Editing an antibody Fv against a bacterial anti-sigma factor antagonist

The starting design is an antibody Fv that sits on a largely helical face of its target, a bacterial anti-sigma factor antagonist. All structures and binding outcomes here are computed, and none has been tested by experiment.

Target: MKFDTKKEKGFTVVSITGKMDALTTPEAESKLTGLIEAGERDLVVDLEGLDYISSAGLRGILATAKRLKAERGDIVFANLQGHVTEVFKISGFHSLFKIFDSVDAAVNELRRTE

Starting design: VH: EVQLVESGGGLVQPGGSLRLSCAASGFSDDFYLIHWVRQSPGKGLEWVARILVELGITRYADSVKGRFTISADTSKNTAYLQMNSLRAEDTAIYYCSRSNFLRPNIFEYWGQGTLVTVSS VL: DIQMTQSPILLSASVGDRVTITCRASQDIGSLLAWYQQRTNGSPRLLIYSANKLHSGVPSRFSGSRSGTDFTLTISSLQPEDIADYYCQQYFQSPHTFGAGTKVEIK

This is the structural model for those sequences.
């Protein structure tokens, strides 16, 4: 699993590549928590490189969303692919979270709500 | 053992209000949904509302939007349905149901139900 | 709304019989269908999800199948404790609608 961050128009964009499962999700959660503790409140998660997510991965996303809600922040997703798209659909995550076709679309939406 | 117990049903006049409770015990999951599903002779089984408890994300059937509010108190393991502006067609047995966050719209666990009667 | 049409409304059978209940969706729902049992004065109980997956603790005499928009619940050998109403439910889209039910009784 690779975890990269960058700034886009003042927002933090997180790219997660590989798999989010019981073995890798703890590292992803730790890094997301670190961003929130450093003051990030609105996260764009780019999942273009994510090719697998398990129940542990989905739980990690919910835990991150709960932490962000406690800080009045938000989490949005972009670039869902293949199997991950289907898992989000079946788990109802598409009705729980805002999901965009691109990072640019996600960032533009967050700027409008500033 | 896992259990869901509804309470708060009763007889109420049209336009009145009632608050239902759903107390949960024996569950260990951190993330779960609570639903209210009602059953009446005229409409059978009908989904009413749901809440993803730890995030507070709610959804409602069109027939109850603006009149009913679902909420939860995680410290008490209890969900609530506040029913305002009640109508005769709201008369039903109300069940609470709990679902796994991975299959959020499958009613895996059910309480015993509580009867709500709306009549003058 | 997606309409779920169950048949038959009433089914009378003998202990040991193979029983089949049908549910038809008004549009394609994939395999996102569940079956519930409700005994007299009881609450619904999940039997089958994803059209053909047996829920934990449900006897293996229960099975489900799908053909297009037609879904079938089968009880391979009817037992006295299987006297109940049976409901299908789609969870493809909101509102998550139920069929009107099938009453199963022993003749």
């Amino acid at each position: 699993m690779k975890f990269d961050t960058k700034k886009e128009k003042g927002f933090t964009v997180v790219s997660i590549t590989g798999k989010m499962d019981a073995l890798t999700t703890p590292e992803a959660e730790s890094k997301l928590t670190g961003l929130i503790e450093a003051g990030e409140r609105d996260l764009v998660v780019d999942l273009e490189g994510l090719d697998y997510i398990s129940s542990a991965g989905l739980r990690g996303i919910l835990a991150t969303a709960k932490r962000l809600k406690a800080e009045r922040g938000d989490i949005v997703f972009a670039n869902l692919q293949g199997h991950v798209t289907e898992v989000f659909k079946i788990s109802g995550f598409h009705s729980l979270f805002k999901i965009f076709d691109s990072v640019d679309a996600a960032v533009n939406e967050l700027r409008r709500t500033e | 053992e896992v259990q869901l117990v509804e309470s708060g049903g009763g007889l109420v006049q049209p336009g009145g209000s009632l608050r239902l409770s759903c107390a949960a015990s024996g569950f260990s999951d951190d993330f779960y949904l609570i639903h209210w599903v009602r059953q009446s002779p005229g409409k059978g089984l009908e989904w009413v509302a749901r809440i993803l408890v730890e995030l507070g994300i709610t959804r409602y059937a069109d027939s109850v939007k603006g009149r009913f509010t679902i909420s939860a108190d995680t410290s008490k393991n209890t969900a609530y349905l506040q029913m305002n502006s009640l109508r005769a067609e709201d008369t039903a047995i109300y069940y609470c149901s709990r679902s796994n966050f991975l299959r959020p719209n499958i009613f895996e666990y059910w309480g015993q139900g509580t009867l709500v009667t709306v009549s003058s | 709304d997606i309409q779920m049409t169950q048949s038959p409304i009433l089914l009378s059978a003998s202990v040991g019989d193979r029983v089949t209940i049908t549910c038809r969706a008004s549009q394609d729902i994939g395999s996102l269908l569940a079956w519930y049992q409700q005994r007299t004065n009881g609450s619904p109980r999940l039997l089958i999800y994803s059209a053909n997956k047996l829920h934990s603790g449900v006897p293996s005499r229960f099975s489900g199948s799908r053909s297009g928009t037609d879904f079938t619940l089968t009880i391979s050998s009817l037992q006295p404790e299987d006297i109940a109403d049976y409901y299908c439910q789609q969870y493809f889209q909101s509102p998550h609608t139920f069929g009107a039910g099938t009453k199963v009784e022993i003749k």

Numbering is sequential along each chain, and binder residues are marked VH or VL.

The heavy chain makes the main contacts. In CDR-H1, VH Phe31 lies against target Arg59, Leu62 and Ala63. In CDR-H2, VH Glu54 forms a salt bridge with target Lys66, while VH Leu55 rests on target Ala65 and Lys66 and has a backbone hydrogen bond to Lys69. VH Leu52 and VH Ile57 meet target Leu96, and VH Arg50 and VH Arg59 hydrogen-bond to target Ser95. In CDR-H3, VH Phe101 covers target Leu58, Arg59 and Leu62, VH Leu102 meets target Ser55 and Leu58, and VH Pro104 sits on target Ser91.

Each step edits the best design so far, the incumbent, and is compared with it.

Step 1. VH Leu55Trp/Phe101Gln is a poorer predicted binder. The variant cannot be placed reliably on the target, so its contacts are unknown. Tryptophan may be too bulky beside target Ala65 and Lys66, and glutamine brings a polar amide to the hydrophobic patch at target Leu58 and Leu62. Either edit could be responsible.

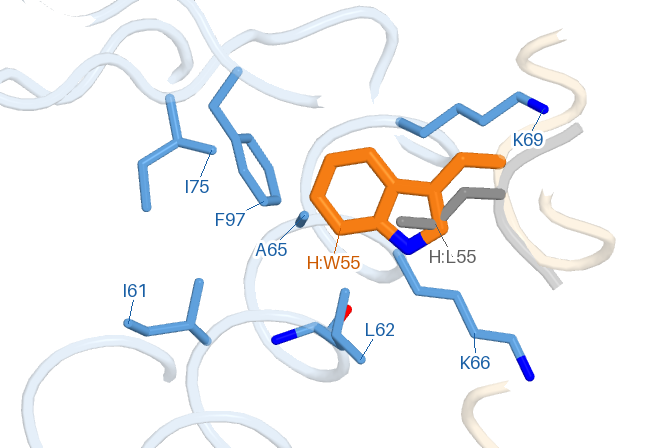
VH Leu55Trp laid onto the starting pose near target Ala65, Lys66 and Lys69, with the old side chain gray, the new one orange and target residues blue. Dashes in these pictures mark polar contacts in a single prediction; the description keeps to bonds found in a majority of the models.

Step 2. With VH Phe31Leu/Leu55Tyr, predicted affinity decreases. No dependable binding geometry emerges. Leucine plausibly covers target Arg59, Leu62 and Ala63 less well than the flat phenyl ring, while tyrosine may crowd the helix at target Ala65.

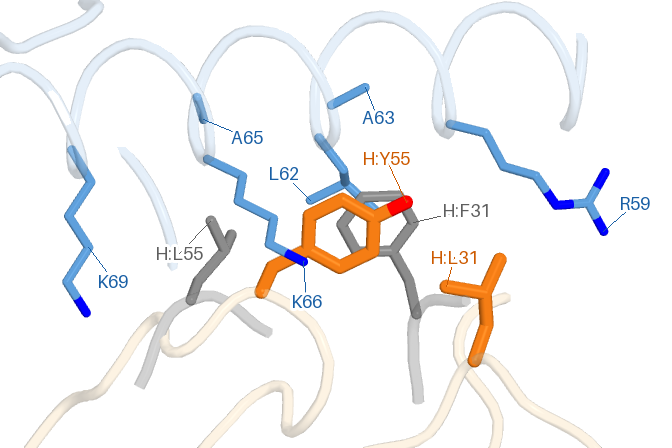
VH Phe31Leu/Leu55Tyr beside target Arg59, Leu62, Ala63, Ala65 and Lys66.

Step 3. VH Phe101Asp/Leu102Arg is predicted to be damaging. Both original side chains lie against target Leu58, and both replacements are charged. Burying a charge against a leucine costs hydration without supplying a partner, a likely penalty here, although the variant's position is too uncertain to confirm it.

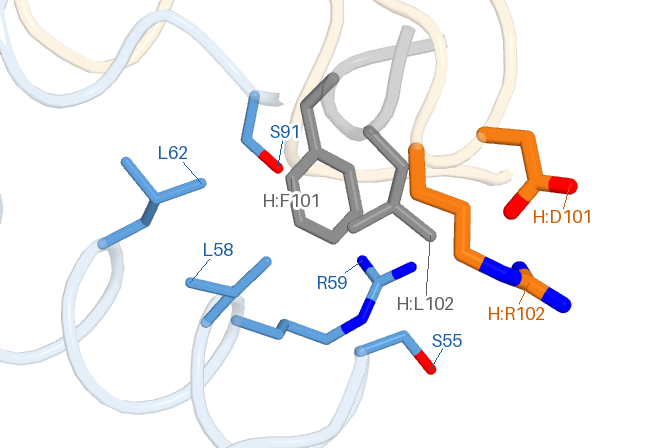
VH Phe101Asp/Leu102Arg overlaid on the starting pose, with target Ser55, Leu58, Arg59 and Leu62.

Step 4. VH Asp30Trp/Gly56Asn is inferior by the score and yields no trustworthy complex. The original residues only graze target Arg59 and Lys69, respectively, so lost packing explains little. Perhaps the aspartate's attraction to the arginine matters, or CDR-H2 needs the backbone freedom of glycine.

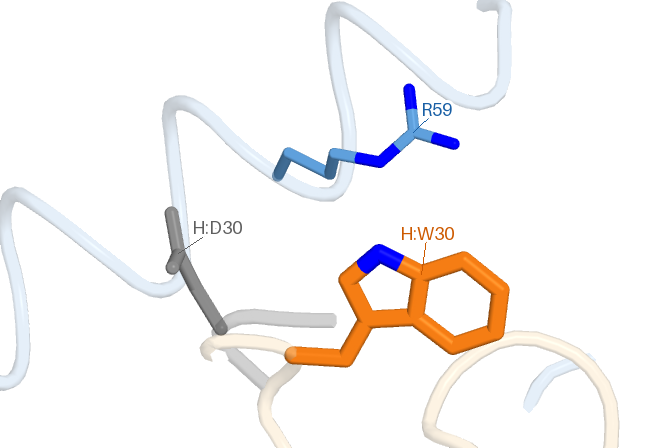
VH Asp30Trp next to target Arg59.

Step 5. Predicted affinity decreases with VH Asp30Asn/Leu55Tyr, and the placement is again uncertain. Asparagine keeps the size of aspartate but removes the negative charge near target Arg59. Since the tyrosine also appears in step 2 and may cause crowding, the cost cannot be assigned to charge alone.

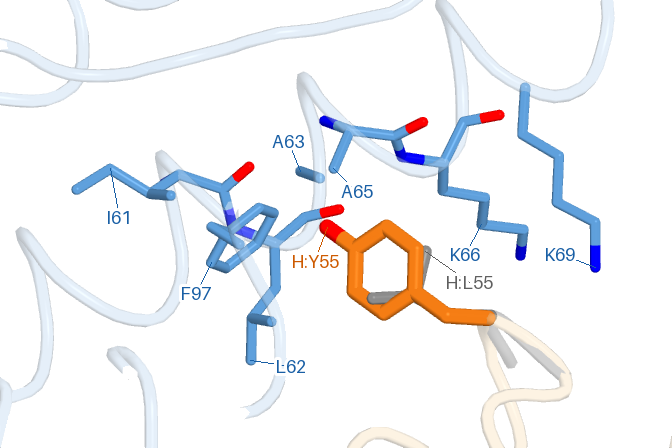
VH Leu55Tyr superimposed on the starting pose, among target Leu62, Ala65, Lys66 and Lys69.

Step 6. Under VH Gly56Leu/Leu102Arg, the modelled interface deteriorates. There are no reliable new contacts to read. As in step 3, arginine replaces a hydrophobic partner of target Leu58, and it may also be repelled by target Arg59. Losing the glycine could separately strain CDR-H2.

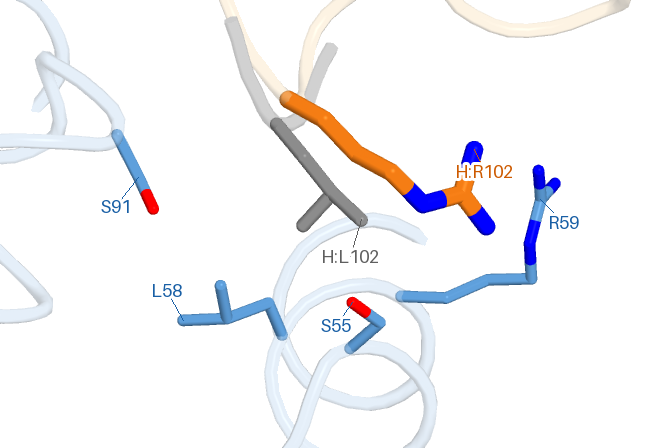
VH Leu102Arg with target Ser55, Leu58, Arg59 and Ser91.

Step 7. VH Glu54Lys/Leu55Phe gives a poorer predicted binder, so the starting design is still the incumbent. How the variant sits is unresolved, but lysine cannot keep the salt bridge to target Lys66 and would be expected to repel it. Phenylalanine again puts a ring where leucine meets the helix.

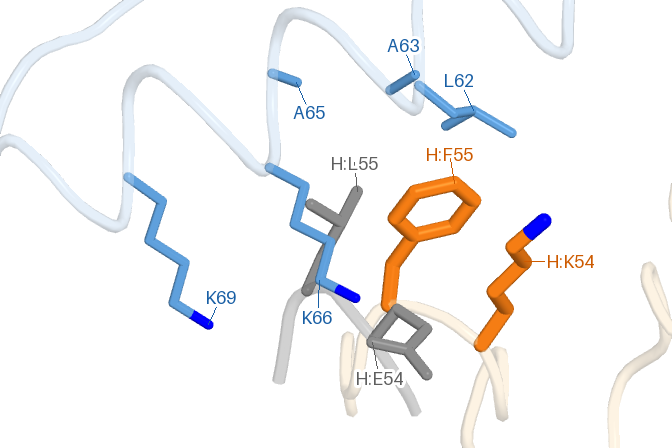
VH Glu54Lys/Leu55Phe facing target Ala65, Lys66 and Lys69.

Step 8. VH Leu55Ile/Asn105Asp gives a better predicted binder and becomes the incumbent. VH Ile55 keeps the contact with target Lys66 and reaches Leu62, giving up the Ala65 contact and the hydrogen bond to Lys69. A compact branched side chain seems to suit this helix better than a ring. VH residue 105 has no persistent target contact before or after, though it could contribute through loop shape or overall charge.

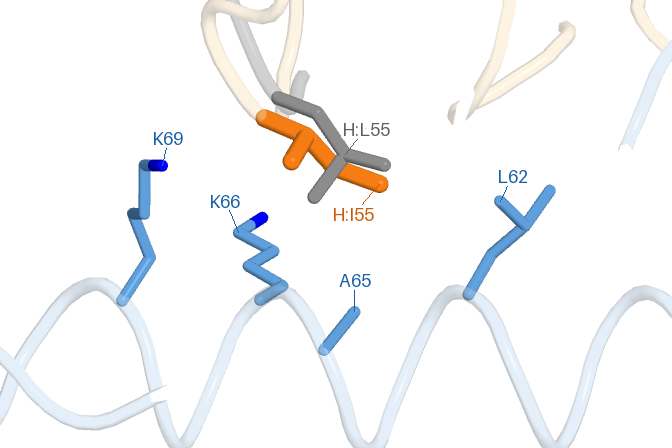
VH Leu55Ile with target Leu62, Ala65, Lys66 and Lys69.

Step 9. VH Phe31Tyr/VL His55Arg is predicted to be tolerated, about level with the incumbent, and is not carried forward. VH Tyr31 still lies on target Arg59 and Leu62, but lacks the incumbent's contacts with Ala63 and Lys66. Keeping a ring on this patch may be enough. VL residue 55 makes no lasting contact in either form.

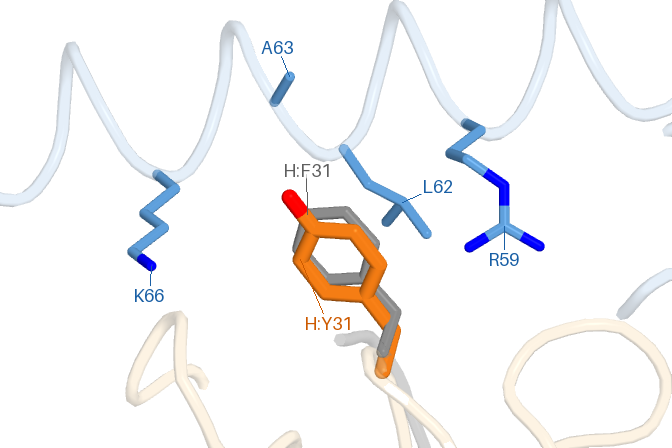
VH Phe31Tyr beside target Arg59, Leu62, Ala63 and Lys66.

Step 10. With VH Phe101Ala/Pro104Val, predicted affinity increases greatly, and both edits are kept. VH Ala101 gives up the ring's packing and only brushes the target. VH Val104 adds contacts with target Gly92 and Leu96 and forms a backbone-to-backbone hydrogen bond with Ser91; valine has the backbone NH that proline lacks. VH Leu102 gains packing against target Leu58, Arg59 and Phe93, while VH Phe31 loses target Arg59. Removing the ring and the proline plausibly lets CDR-H3 settle more closely, but neither edit can be credited alone.

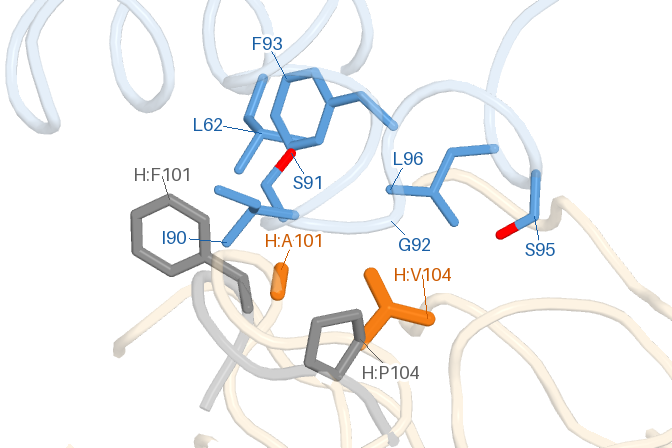
VH Phe101Ala/Pro104Val among target Leu62, Ser91, Gly92, Phe93 and Leu96.

Step 11. VH Phe31Met/Arg103Thr is far inferior by the score and is dropped. Methionine retains target Leu62 and Lys66 but loses Ala63, and VH residue 103 skims target Ser91 either way. These small differences do not explain so large a decline. The ring's rigidity may matter, or the arginine may support the loop.

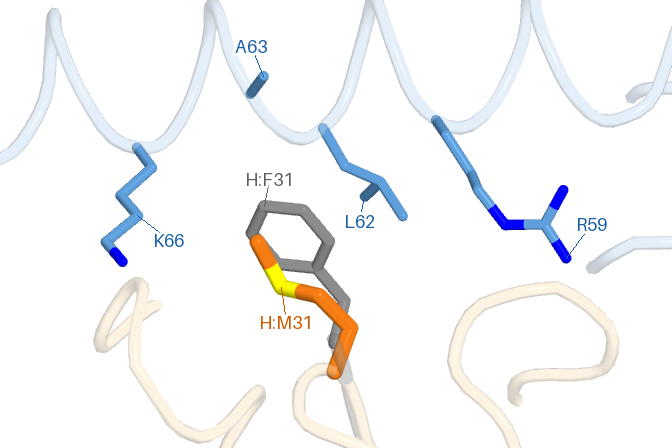
VH Phe31Met with target Arg59, Leu62, Ala63 and Lys66.

Step 12. The modelled interface improves with VH Ile106Leu/VL Phe92Leu, the new incumbent. VL Leu92 preserves the packing against target Lys89 and adds a backbone hydrogen bond to target His94, perhaps because the smaller side chain lets CDR-L3 approach. VH residue 106 holds no steady contact before or after, so any contribution from it is probably indirect.

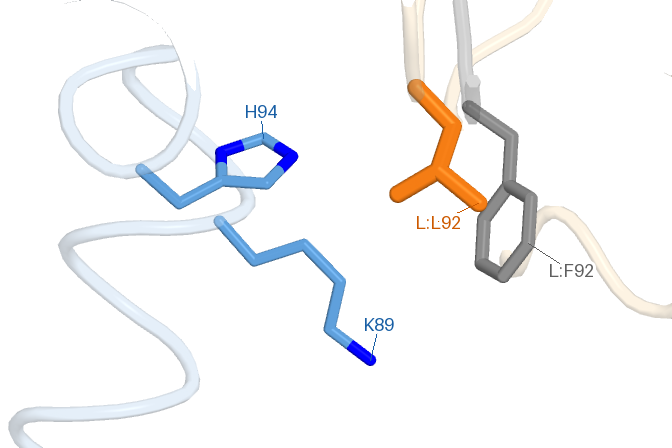
VL Phe92Leu near target Lys89 and His94.

Step 13. VH Ile57Glu/Asp105Gln is predicted to be severely damaging, and the incumbent stands. VH Gln105 gains a hydrogen bond to target Ser95, but VL Leu92 loses its packing against target Lys89. VH Glu57 loses a faint contact with target Phe97 and puts a charge beside Leu96. These costs, or the loss of the aspartate, may outweigh the new bond.

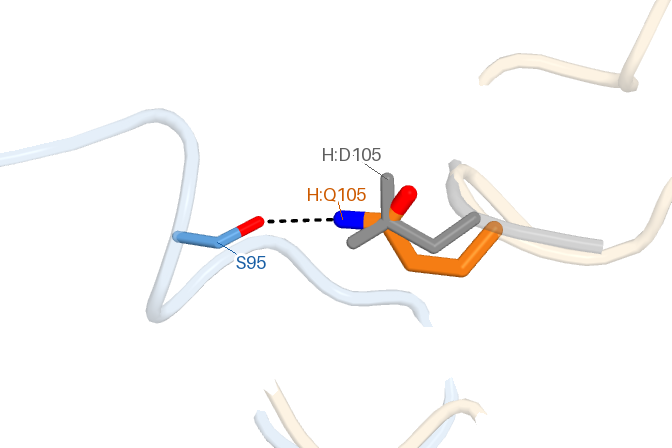
VH Asp105Gln next to target Ser95.

Step 14. With VH Leu102Pro/Asp105Gly, predicted affinity decreases sharply, and neither edit is kept. Proline retains target Leu58 and meets Ser91 but abandons Ser55 and Arg59, while glycine loses a glancing contact with target Ser95. Stiffening one part of CDR-H3 and loosening another may also disturb its shape.

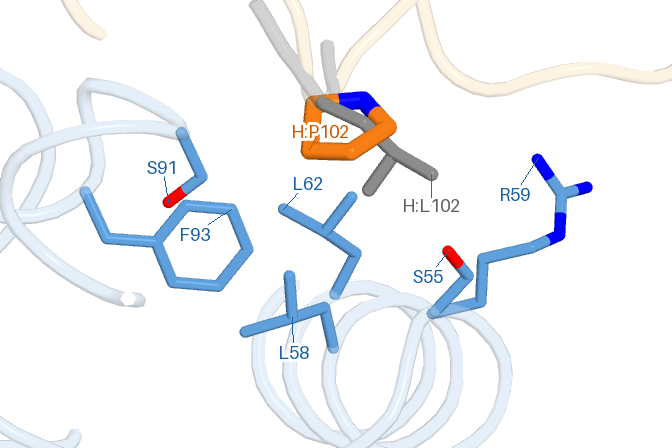
VH Leu102Pro among target Ser55, Leu58, Arg59 and Ser91.

The best design overall comes from step 12 and carries VH Leu55Ile/Phe101Ala/Pro104Val/Asn105Asp/Ile106Leu with VL Phe92Leu. It is a far better predicted binder than the start, and its interface is modelled with confidence.

Final design: VH: EVQLVESGGGLVQPGGSLRLSCAASGFSDDFYLIHWVRQSPGKGLEWVARILVEIGITRYADSVKGRFTISADTSKNTAYLQMNSLRAEDTAIYYCSRSNALRVDLFEYWGQGTLVTVSS VL: DIQMTQSPILLSASVGDRVTITCRASQDIGSLLAWYQQRTNGSPRLLIYSANKLHSGVPSRFSGSRSGTDFTLTISSLQPEDIADYYCQQYLQSPHTFGAGTKVEIK

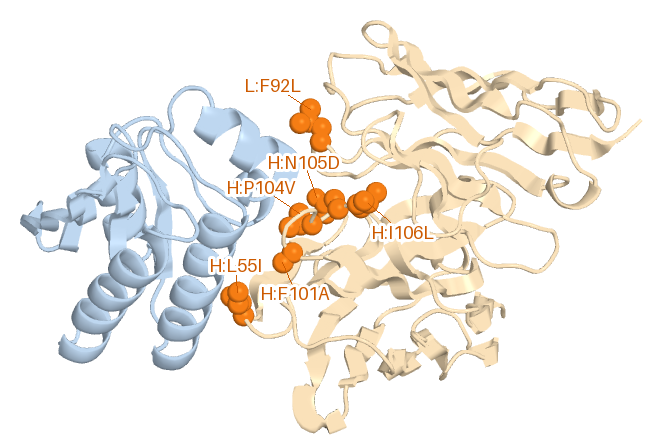
The whole final complex, with the target pale blue, the binder pale orange and side chains that differ from the start as orange spheres.

Along the target helix from Ser55 to Lys66, the predictions favor hydrophobic cover: an aromatic ring at VH 31, a compact aliphatic side chain at VH 55 and leucine at VH 102. Acidic residues complement this patch, with VH Asp30 and VH Glu54 forming salt bridges to target Arg59 and Lys66 in the final model.

From target Lys89 to Leu96, they favor modest side chains and backbone hydrogen bonds. VH Val104, accompanied by a small VH Ala101, bonds to target Ser91, and VL Leu92 bonds to target His94. VL Leu32 covers target Lys89 and Ile90, VH Leu52 covers target Leu96, and VH Arg50 and VH Arg59 hold target Ser95.

Because every edit comes paired, the cautions are inferences. The predictions disfavor rings at VH 55, polar or charged groups at VH 101, arginine or proline at VH 102, lysine at VH 54 and glutamate at VH 57. They also favor keeping VH Gly56, VH Arg103 and VH Asp105, even though these hardly touch the target.